# Reshaping a minibinder against SKP1-related D

The binder covers a largely helical surface of SKP1-related D, a protein from flies of the melanogaster subgroup. Nonpolar side chains line this surface, with charged and polar groups among and around them, and the 87-residue minibinder lays two helices across it.

Target sequence: MDAPTIKLESSDGVIFSTEVKAAKLSETIKTMLEVSAVENDENAVVPLPKVNAFILNKILTWAYHHKDDDDQAAEGEELTPQSPHDISPWDANFINVDQPILFEITVAANYLEIKGLEDLCCKTLANMIRGKTPEEIRQTFNIEDDLPIDTAELGEDL

Starting binder: DEEEEEEDEEERKERIERIRIVRRYFRRQMEKVSKKNLEALLKKGKKKDDDEEEIEELKKIMERFFVKVFAESDDLGELKMEILNSQ

Folding the sequences together gives this model.
């Protein structure tokens, strides 16, 4: 791999070396690199204090796979889903994770401002609820439907 | 004319109930993630004063994400307007 790389540090101190092009799918990281002008500095480490190593590894795997999407869109249209239902087979496998991990990825993708990954999380959750009744949704998310009817837990935010 | 309104109302009420269930569950999951992250920061830095602001910011971000999820799931403009107006 001859592409330029940078180092990212997770919240738990693990350092990842990743291609700049992949890292720039994150608008947050892209802005950090442009402000500090460190993308050509092999010794620079960009801290990501809100993303642990396990989640950062997932995100960088996704980003590395998608780093060339603009090139593919310019040449063809096969890998550009146009509807909420369309998730590529690769993305579907990538996001086929336990729900706690899905929520961690969602939070991290929002923090890092990775639009394509946010969209993937959104479509995944949307597909879980599409066409379902409230009772079916409670079963999908394993939610107790009697106990939370006490809205005192929700009232401070409603 | 009235038949369309009745079906829209029942579908709208069911979609709103779906949104409320998912929003409550998603918020609770987000709080778990946020607390875990902040507990790790506190153990390393012991900076309690700034952590409450970060939790609140994460809540706002995730509430906006709820709006996106529900708009994607129903694909109806009317429901999007109701969700947006709730902000």
């Amino acid at each position: 791999m001859d592409a330029p790389t940078i180092k990212l540090e997770s919240s738990d101190g693990v350092i990842f070396s990743t291609e700049v092009k992949a890292a720039k799918l994150s608008e947050t990281i892209k802005t950090m690199l442009e402000v500090s002008a460190v993308e050509n500095d092999e010794n620079a480490v960009v801290p990501l204090p809100k993303v642990n190593a396990f989640i950062l590894n997932k995100i960088l795997t996704w980003a590395y796979h998608h780093k060339d999407d603009d090139d593919q869109a310019a040449e063809g249209e096969e890998l550009t889903p146009q509807s909420p239902h369309d998730i590529s087979p690769w993305d579907a496998n990538f996001i086929n994770v336990d729900q706690p991990i899905l929520f961690e990825i969602t939070v991290a993708a929002n923090y890092l401002e990775i639009k394509g990954l946010e969209d993937l999380c959104c479509k995944t959750l949307a597909n879980m609820i599409r066409g379902k009744t409230p009772e079916e949704i409670r079963q999908t998310f394993n939610i107790e439907d009697d106990l939370p009817i006490d809205t005192a837990e929700l009232g401070e935010d409603l | 004319d009235e038949e369309e309104e009745e079906e829209d109302e029942e579908e709208r009420k069911e979609r709103i109930e779906r949104i409320r269930i998912v929003r409550r569950y998603f918020r609770r999951q987000m709080e778990k993630v946020s607390k875990k992250n902040l507990e790790a920061l506190l153990k390393k830095g012991k900076k309690k004063d700034d952590d409450e602001e970060e939790i609140e910011e994460l809540k706002k971000i995730m509430e906006r994400f709820f709006v996106k999820v529900f708009a994607e799931s129903d694909d109806l403009g009317e429901l999007k307007m109701e969700i947006l107006n709730s902000q």

At the start, binder helix 1 runs from target P134 and R138 to F103 and V107, while helix 2 covers target N110, C122, A126 and I129. All structures and binding effects described here are computed predictions, and none has been measured. Each variant is built on the best design so far, the incumbent, and compared with it.

## R18M+V22L+R28I+Q29A

Problem: What happens when helix 1 becomes more hydrophobic through R18M+V22L+R28I+Q29A?

Solution: The variant underperforms severely in silico, and the starting design stays. Originally, binder R18 rests against target P134 and I137, V22 against I129 and I137, and Q29 against F103, while R28 pairs with target E153. The variant cannot be placed reliably on the target. Losing two arginines may matter, but no single substitution can be blamed.

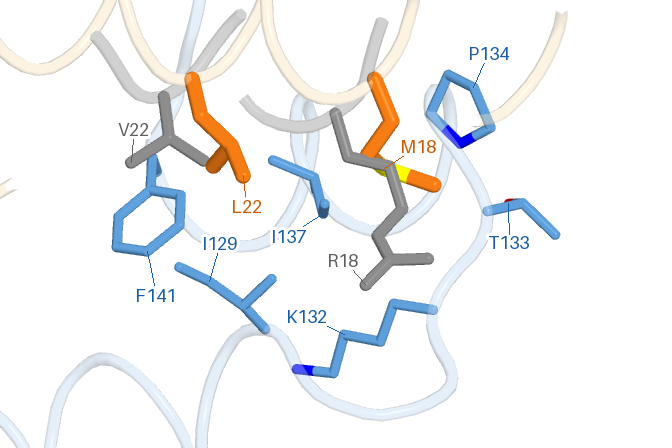
R18M and V22L near target I129, P134 and I137, with old side chains gray, new ones orange and target residues blue. The close-ups each come from a single predicted structure, whose polar contacts are dashed; the description keeps to bonds found in a majority of the models.

## E54A

Problem: How does trimming a helix 2 glutamate with E54A affect the design?

Solution: It ties with the incumbent in silico and is not kept. Binder E54 only grazes target K50, and alanine has no lasting partner, so there is probably little to lose. New contacts from binder K36 to target E104 and binder L58 to target V107 bring no net benefit.

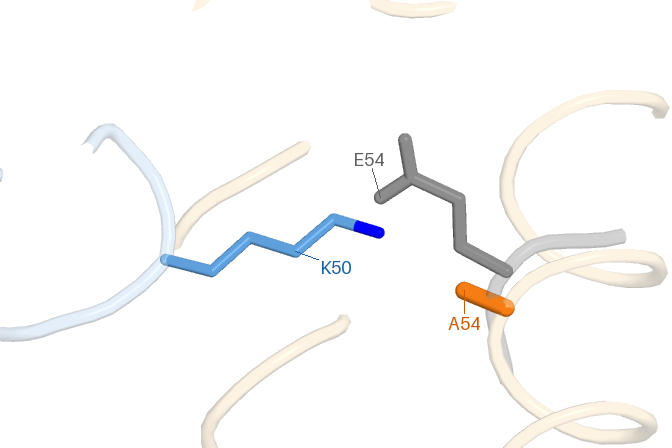
E54A beside target K50.

## F70V

Problem: F70V exchanges an aromatic ring on helix 2 for a small branched side chain. What follows?

Solution: F70V outperforms the starting design in silico and becomes the incumbent. Valine gives up the ring's contact with target I129, and binder F26 leaves target L125. However, binder L58 now meets target V107, and binder M62 and F65 both reach target F103. Removing the ring may let helix 2 settle more favorably.

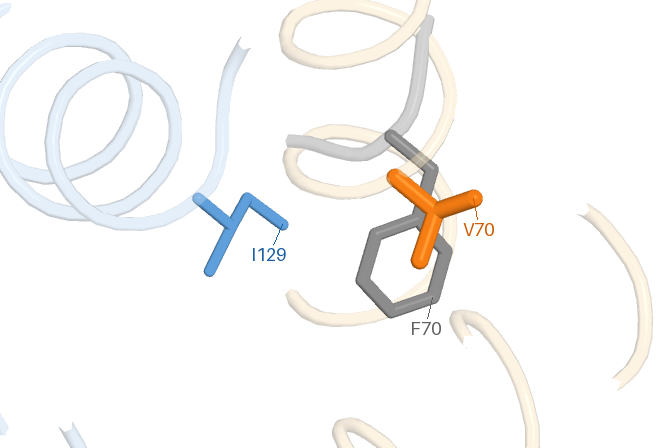
F70V beside target I129.

## S73K

Problem: What does a long, positively charged side chain do on helix 2, in S73K?

Solution: S73K underperforms in silico by a wide margin and is dropped. Binder S73 sits against target A126 and I129, whereas the lysine variant yields no dependable bound arrangement. Crowding is a plausible cause, perhaps compounded by repulsion from nearby target R130.

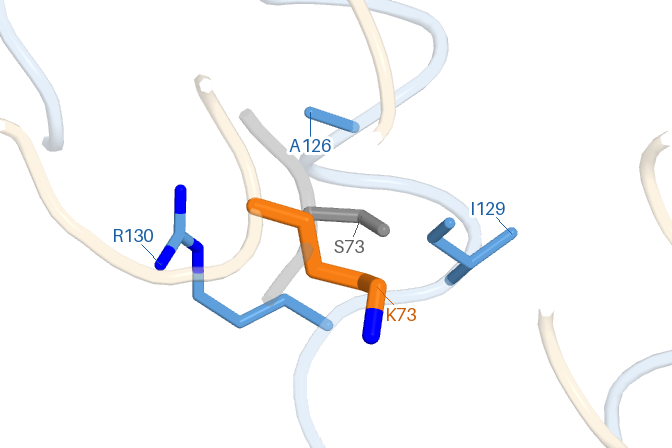
S73K with target A126, I129 and R130.

## E14I+E17D+I21K+F26M

Problem: How does helix 1 respond to E14I+E17D+I21K+F26M?

Solution: The set underperforms in silico, so the incumbent stands. Binder positions 14 and 17 still touch target P134, but the shorter D17 loses the salt bridge to target R138. Binder K21 trades target I137 for I143 and a salt bridge with D145, while binder M26 keeps target F103 and adds L125. The losses may outweigh the gains, although the four effects cannot be separated.

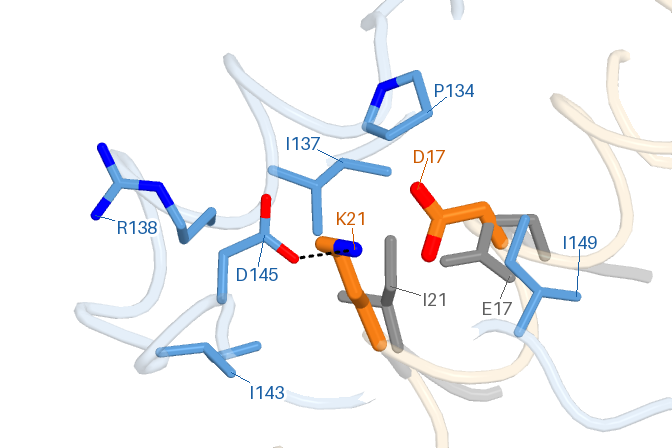
I21K and E17D with target P134, I137, R138, I143 and D145.

## Q29E

Problem: Q29E adds a negative charge to helix 1 with little change in shape. Does it matter?

Solution: It does: Q29E outperforms in silico and joins F70V in the incumbent. Both glutamine and glutamate lie against target F103. The difference appears next door, where binder R28 gains a hydrogen bond to the backbone of target N142. The glutamate may help orient that arginine.

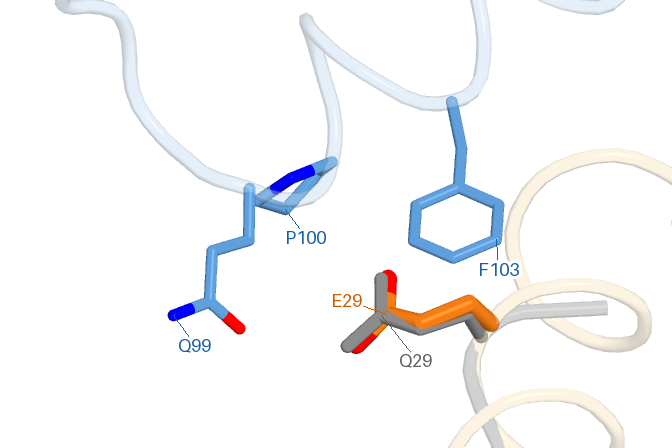
Q29E near target Q99, P100 and F103.

## E72I

Problem: What comes of making a helix 2 acid nonpolar with E72I?

Solution: The variant underperforms in silico and is set aside. Like glutamate, isoleucine touches target C122 and A126 and keeps a backbone hydrogen bond with R130. Elsewhere, binder K68 loses its salt bridge to target D119. The unchanged local contacts explain little, though an acid may suit the neighborhood of target R130 better.

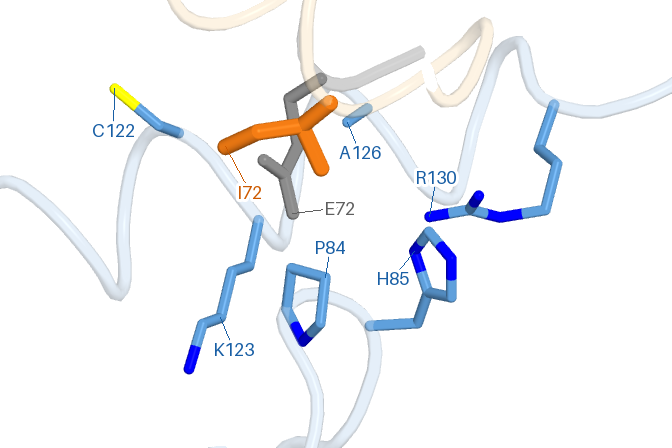
E72I among target C122, A126 and R130.

## R20N

Problem: R20N removes a positive charge from helix 1. Which way does the design move?

Solution: It holds level in silico, and R20 stays. That binder arginine pairs with target D145 but also lies near the like charge of target R138, while asparagine makes no persistent contact. Losing an attraction and a repulsion together may cancel out. The bridge from binder K68 to target D119 also disappears, suggesting that its loss alone is tolerable.

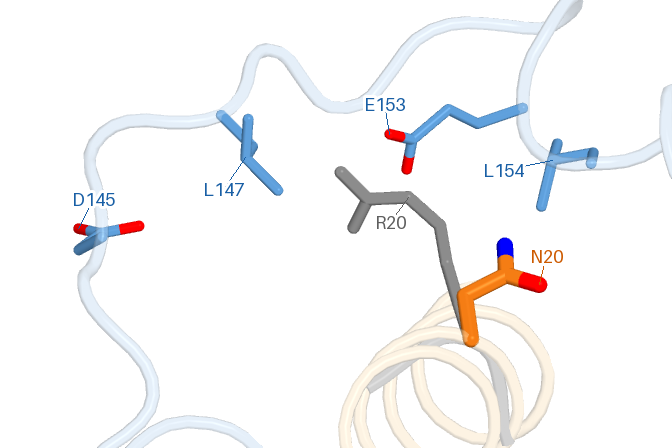
R20N near target D145, L147 and E153.

## L58I

Problem: Does moving a side-chain branch on helix 2, as L58I does, make a difference?

Solution: There is no appreciable change in silico, so leucine remains. Either isomer rests on target V107, which seems to accept both nonpolar shapes. Added contacts from binder K44 to target S11 and binder E54 to target K50 do not improve the result.

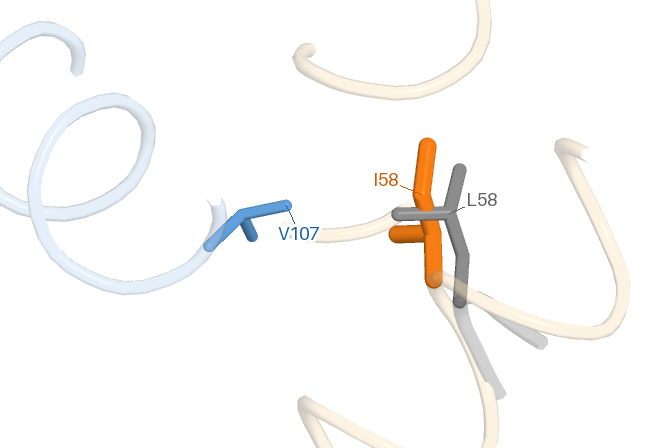
L58I beside target V107.

## E57D

Problem: What is the effect of shortening a helix 2 acid by one carbon with E57D?

Solution: E57D matches the incumbent in silico and is not adopted. Both acids form a salt bridge with target K50, whose flexible side chain can probably adjust to either reach. Binder E54 also comes to rest against that lysine, without evident benefit.

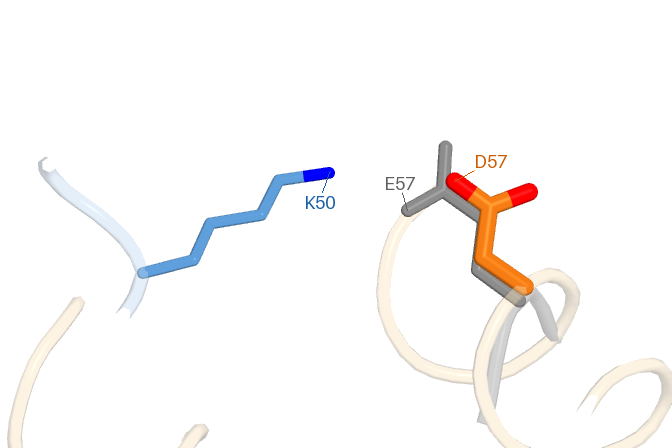
E57D beside target K50.

## F65N

Problem: F65N puts a small amide in place of a helix 2 ring. How does it fare?

Solution: It underperforms drastically in silico and is discarded. Binder F65 nestles among target F103, T106, C121, C122 and L125, whereas asparagine merely brushes N110. Binder R18, Y25 and K36 also lose contacts with target I129, Q99 and E104, respectively. Vacating this mostly nonpolar patch appears to unsettle helix 1 as well.

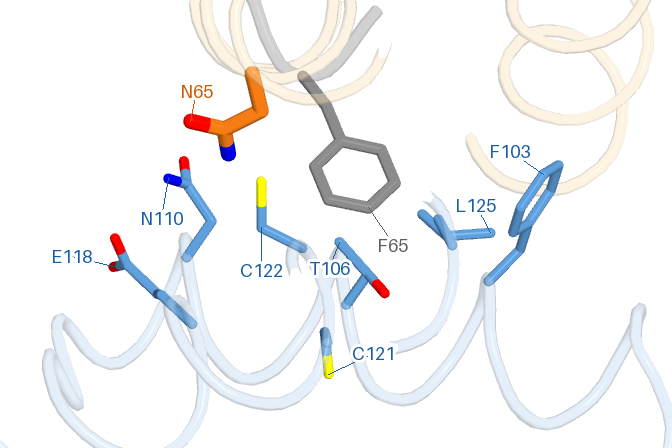
F65N among target F103, T106, N110, C121, C122 and L125.

## S73W

Problem: What happens when S73W places a large aromatic group on helix 2?

Solution: Tryptophan underperforms serine in silico, leaving the incumbent in place. It retains target A126 and I129 and adds R130. Binder K68 switches from target D119 to E118, and binder E72 reaches target K123, but binder R18 loses its hydrogen bonds to the backbone of target I129 and K132. The bulk may displace those interactions.

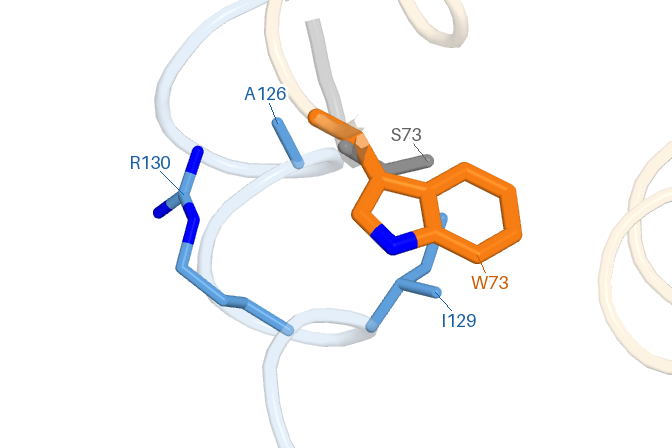
S73W with target A126, I129 and R130.

## R28H

Problem: How does histidine compare with arginine on helix 1, in R28H?

Solution: R28H underperforms in silico and is not carried forward. Binder R28 hydrogen-bonds to the backbone of target F141 and N142, while histidine finds no stable partner, probably because it lacks arginine's reach and multiple donors. Binder F65 also loses touch with target F103.

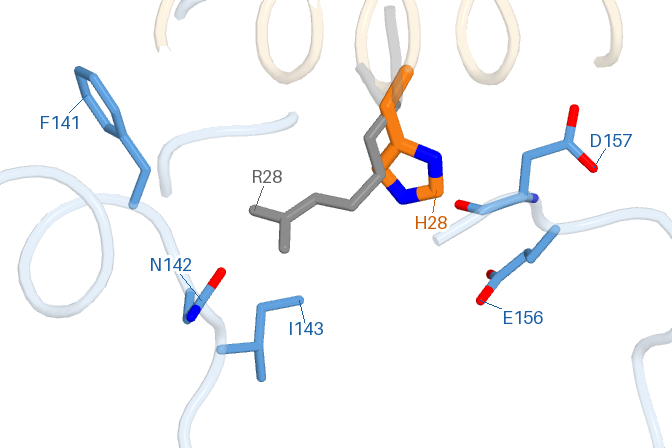
R28H near target F141, N142 and I143.

## E72D

Problem: E72D keeps a negative charge on helix 2 but draws it inward. What results?

Solution: The two acids perform about equally in silico, and E72 stays. Aspartate loses target C122, keeps A126 and the backbone hydrogen bond with R130, and adds a salt bridge to R130. Read alongside E72I, this suggests that charge matters more than length here.

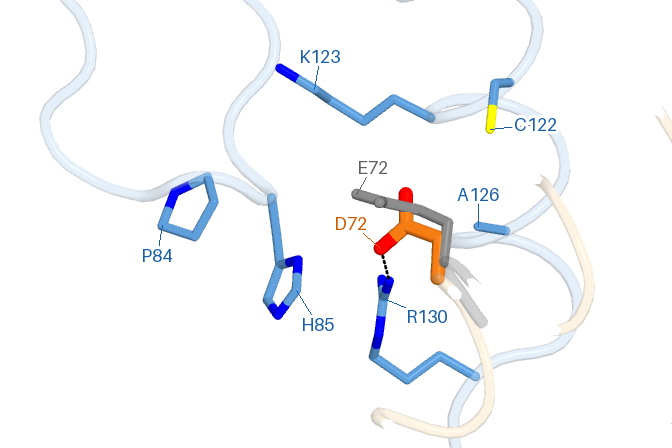
E72D among target C122, A126 and R130.

## S73E

Problem: What does an additional acid on helix 2 do, in S73E?

Solution: In silico it underperforms, so serine is retained. Glutamate keeps target A126 and I129 and touches R130 without forming a salt bridge, while binder K68 loses its pairing with target D119. Positive, aromatic and negative replacements have all fared worse here, which points to size as the shared difficulty.

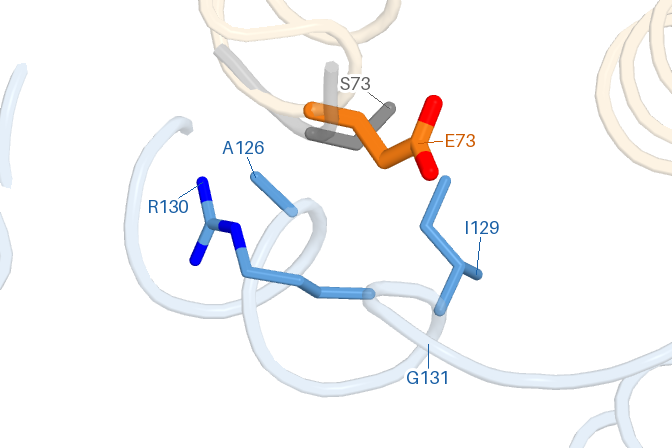
S73E with target A126, I129, R130 and G131.

## Y25F+A40V+D49E+F65L

Problem: Y25F+A40V+D49E+F65L changes two positions on each helix. What is the combined effect?

Solution: The combination outperforms in silico, and all four substitutions enter the incumbent. On helix 1, F25 loses tyrosine's hydrogen bond to target Q99 and its contact with I143, but still lies against Q99, F103, L125 and F141. Binder V40 skims target S11 and P49, where alanine had no regular contact. On helix 2, neither acid at position 49 engages the target.

Binder L65 keeps target T106 and exchanges F103, C121, C122 and L125 for V107, N110 and E118. Binder M30 now meets target F103, E54 pairs with target K50, and R64 hydrogen-bonds to target N110, while binder K36, L58 and M62 lose packing contacts. Unlike asparagine, leucine may supply enough nonpolar bulk to support a rearranged interface, but the credit belongs to the set.

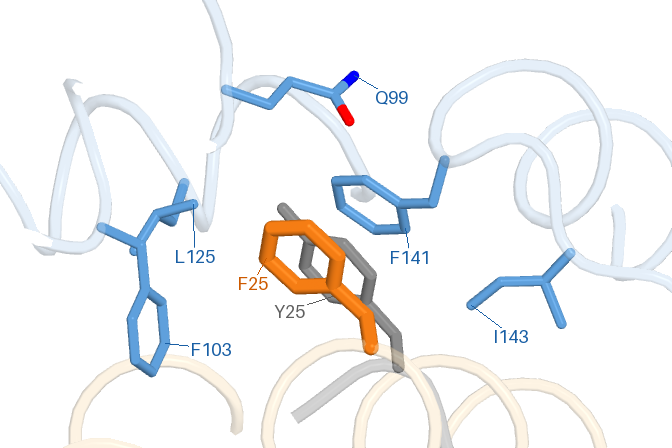
Y25F among target Q99, F103, L125, F141 and I143.

## S73A

Problem: What changes when S73A removes a hydroxyl from helix 2?

Solution: The variant is on a par with the incumbent in silico and is not taken up. Alanine touches target A126 and I129 just as serine does, although binder F25 slips off target F103. Small size, more than the hydroxyl, seems to be what this position needs.

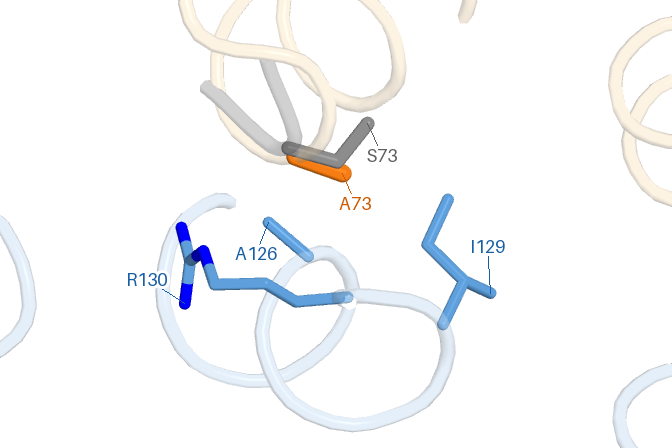
S73A with target A126, I129 and R130.

## F70V+Q29E+Y25F+A40V+D49E+F65L

The best design carries these six substitutions. It far outperforms the starting binder in silico, and its interface is predicted with confidence.

Final binder: DEEEEEEDEEERKERIERIRIVRRFFRREMEKVSKKNLEVLLKKGKKKEDDEEEIEELKKIMERLFVKVVAESDDLGELKMEILNSQ

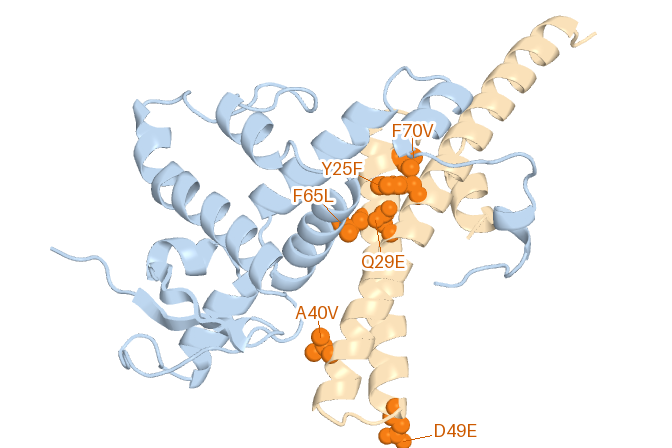
The final complex, with the target pale blue, the binder pale orange and side chains that differ from the start as orange spheres.

## What this target wants from a binder

The predictions favor a nonpolar face shared by both helices. Binder I21 and V22 cover target P134, I137 and I129; binder F25, F26 and M30 gather around target F103; and binder V69 meets target C122, L125 and A126. Binder position 65 appears to need a substantial hydrophobic side chain, whereas position 70 does better with valine than with phenylalanine, and position 73 with serine or alanine.

Around that face, the models favor arginines that reach the target backbone, most clearly at binder position 28 and probably at 18. They also favor glutamate at binder position 29 and an acid at 72, and accept either acid at 57, opposite target K50. They argue against a small polar residue at binder position 65, histidine at 28, isoleucine at 72 and anything bulky at 73, above all lysine.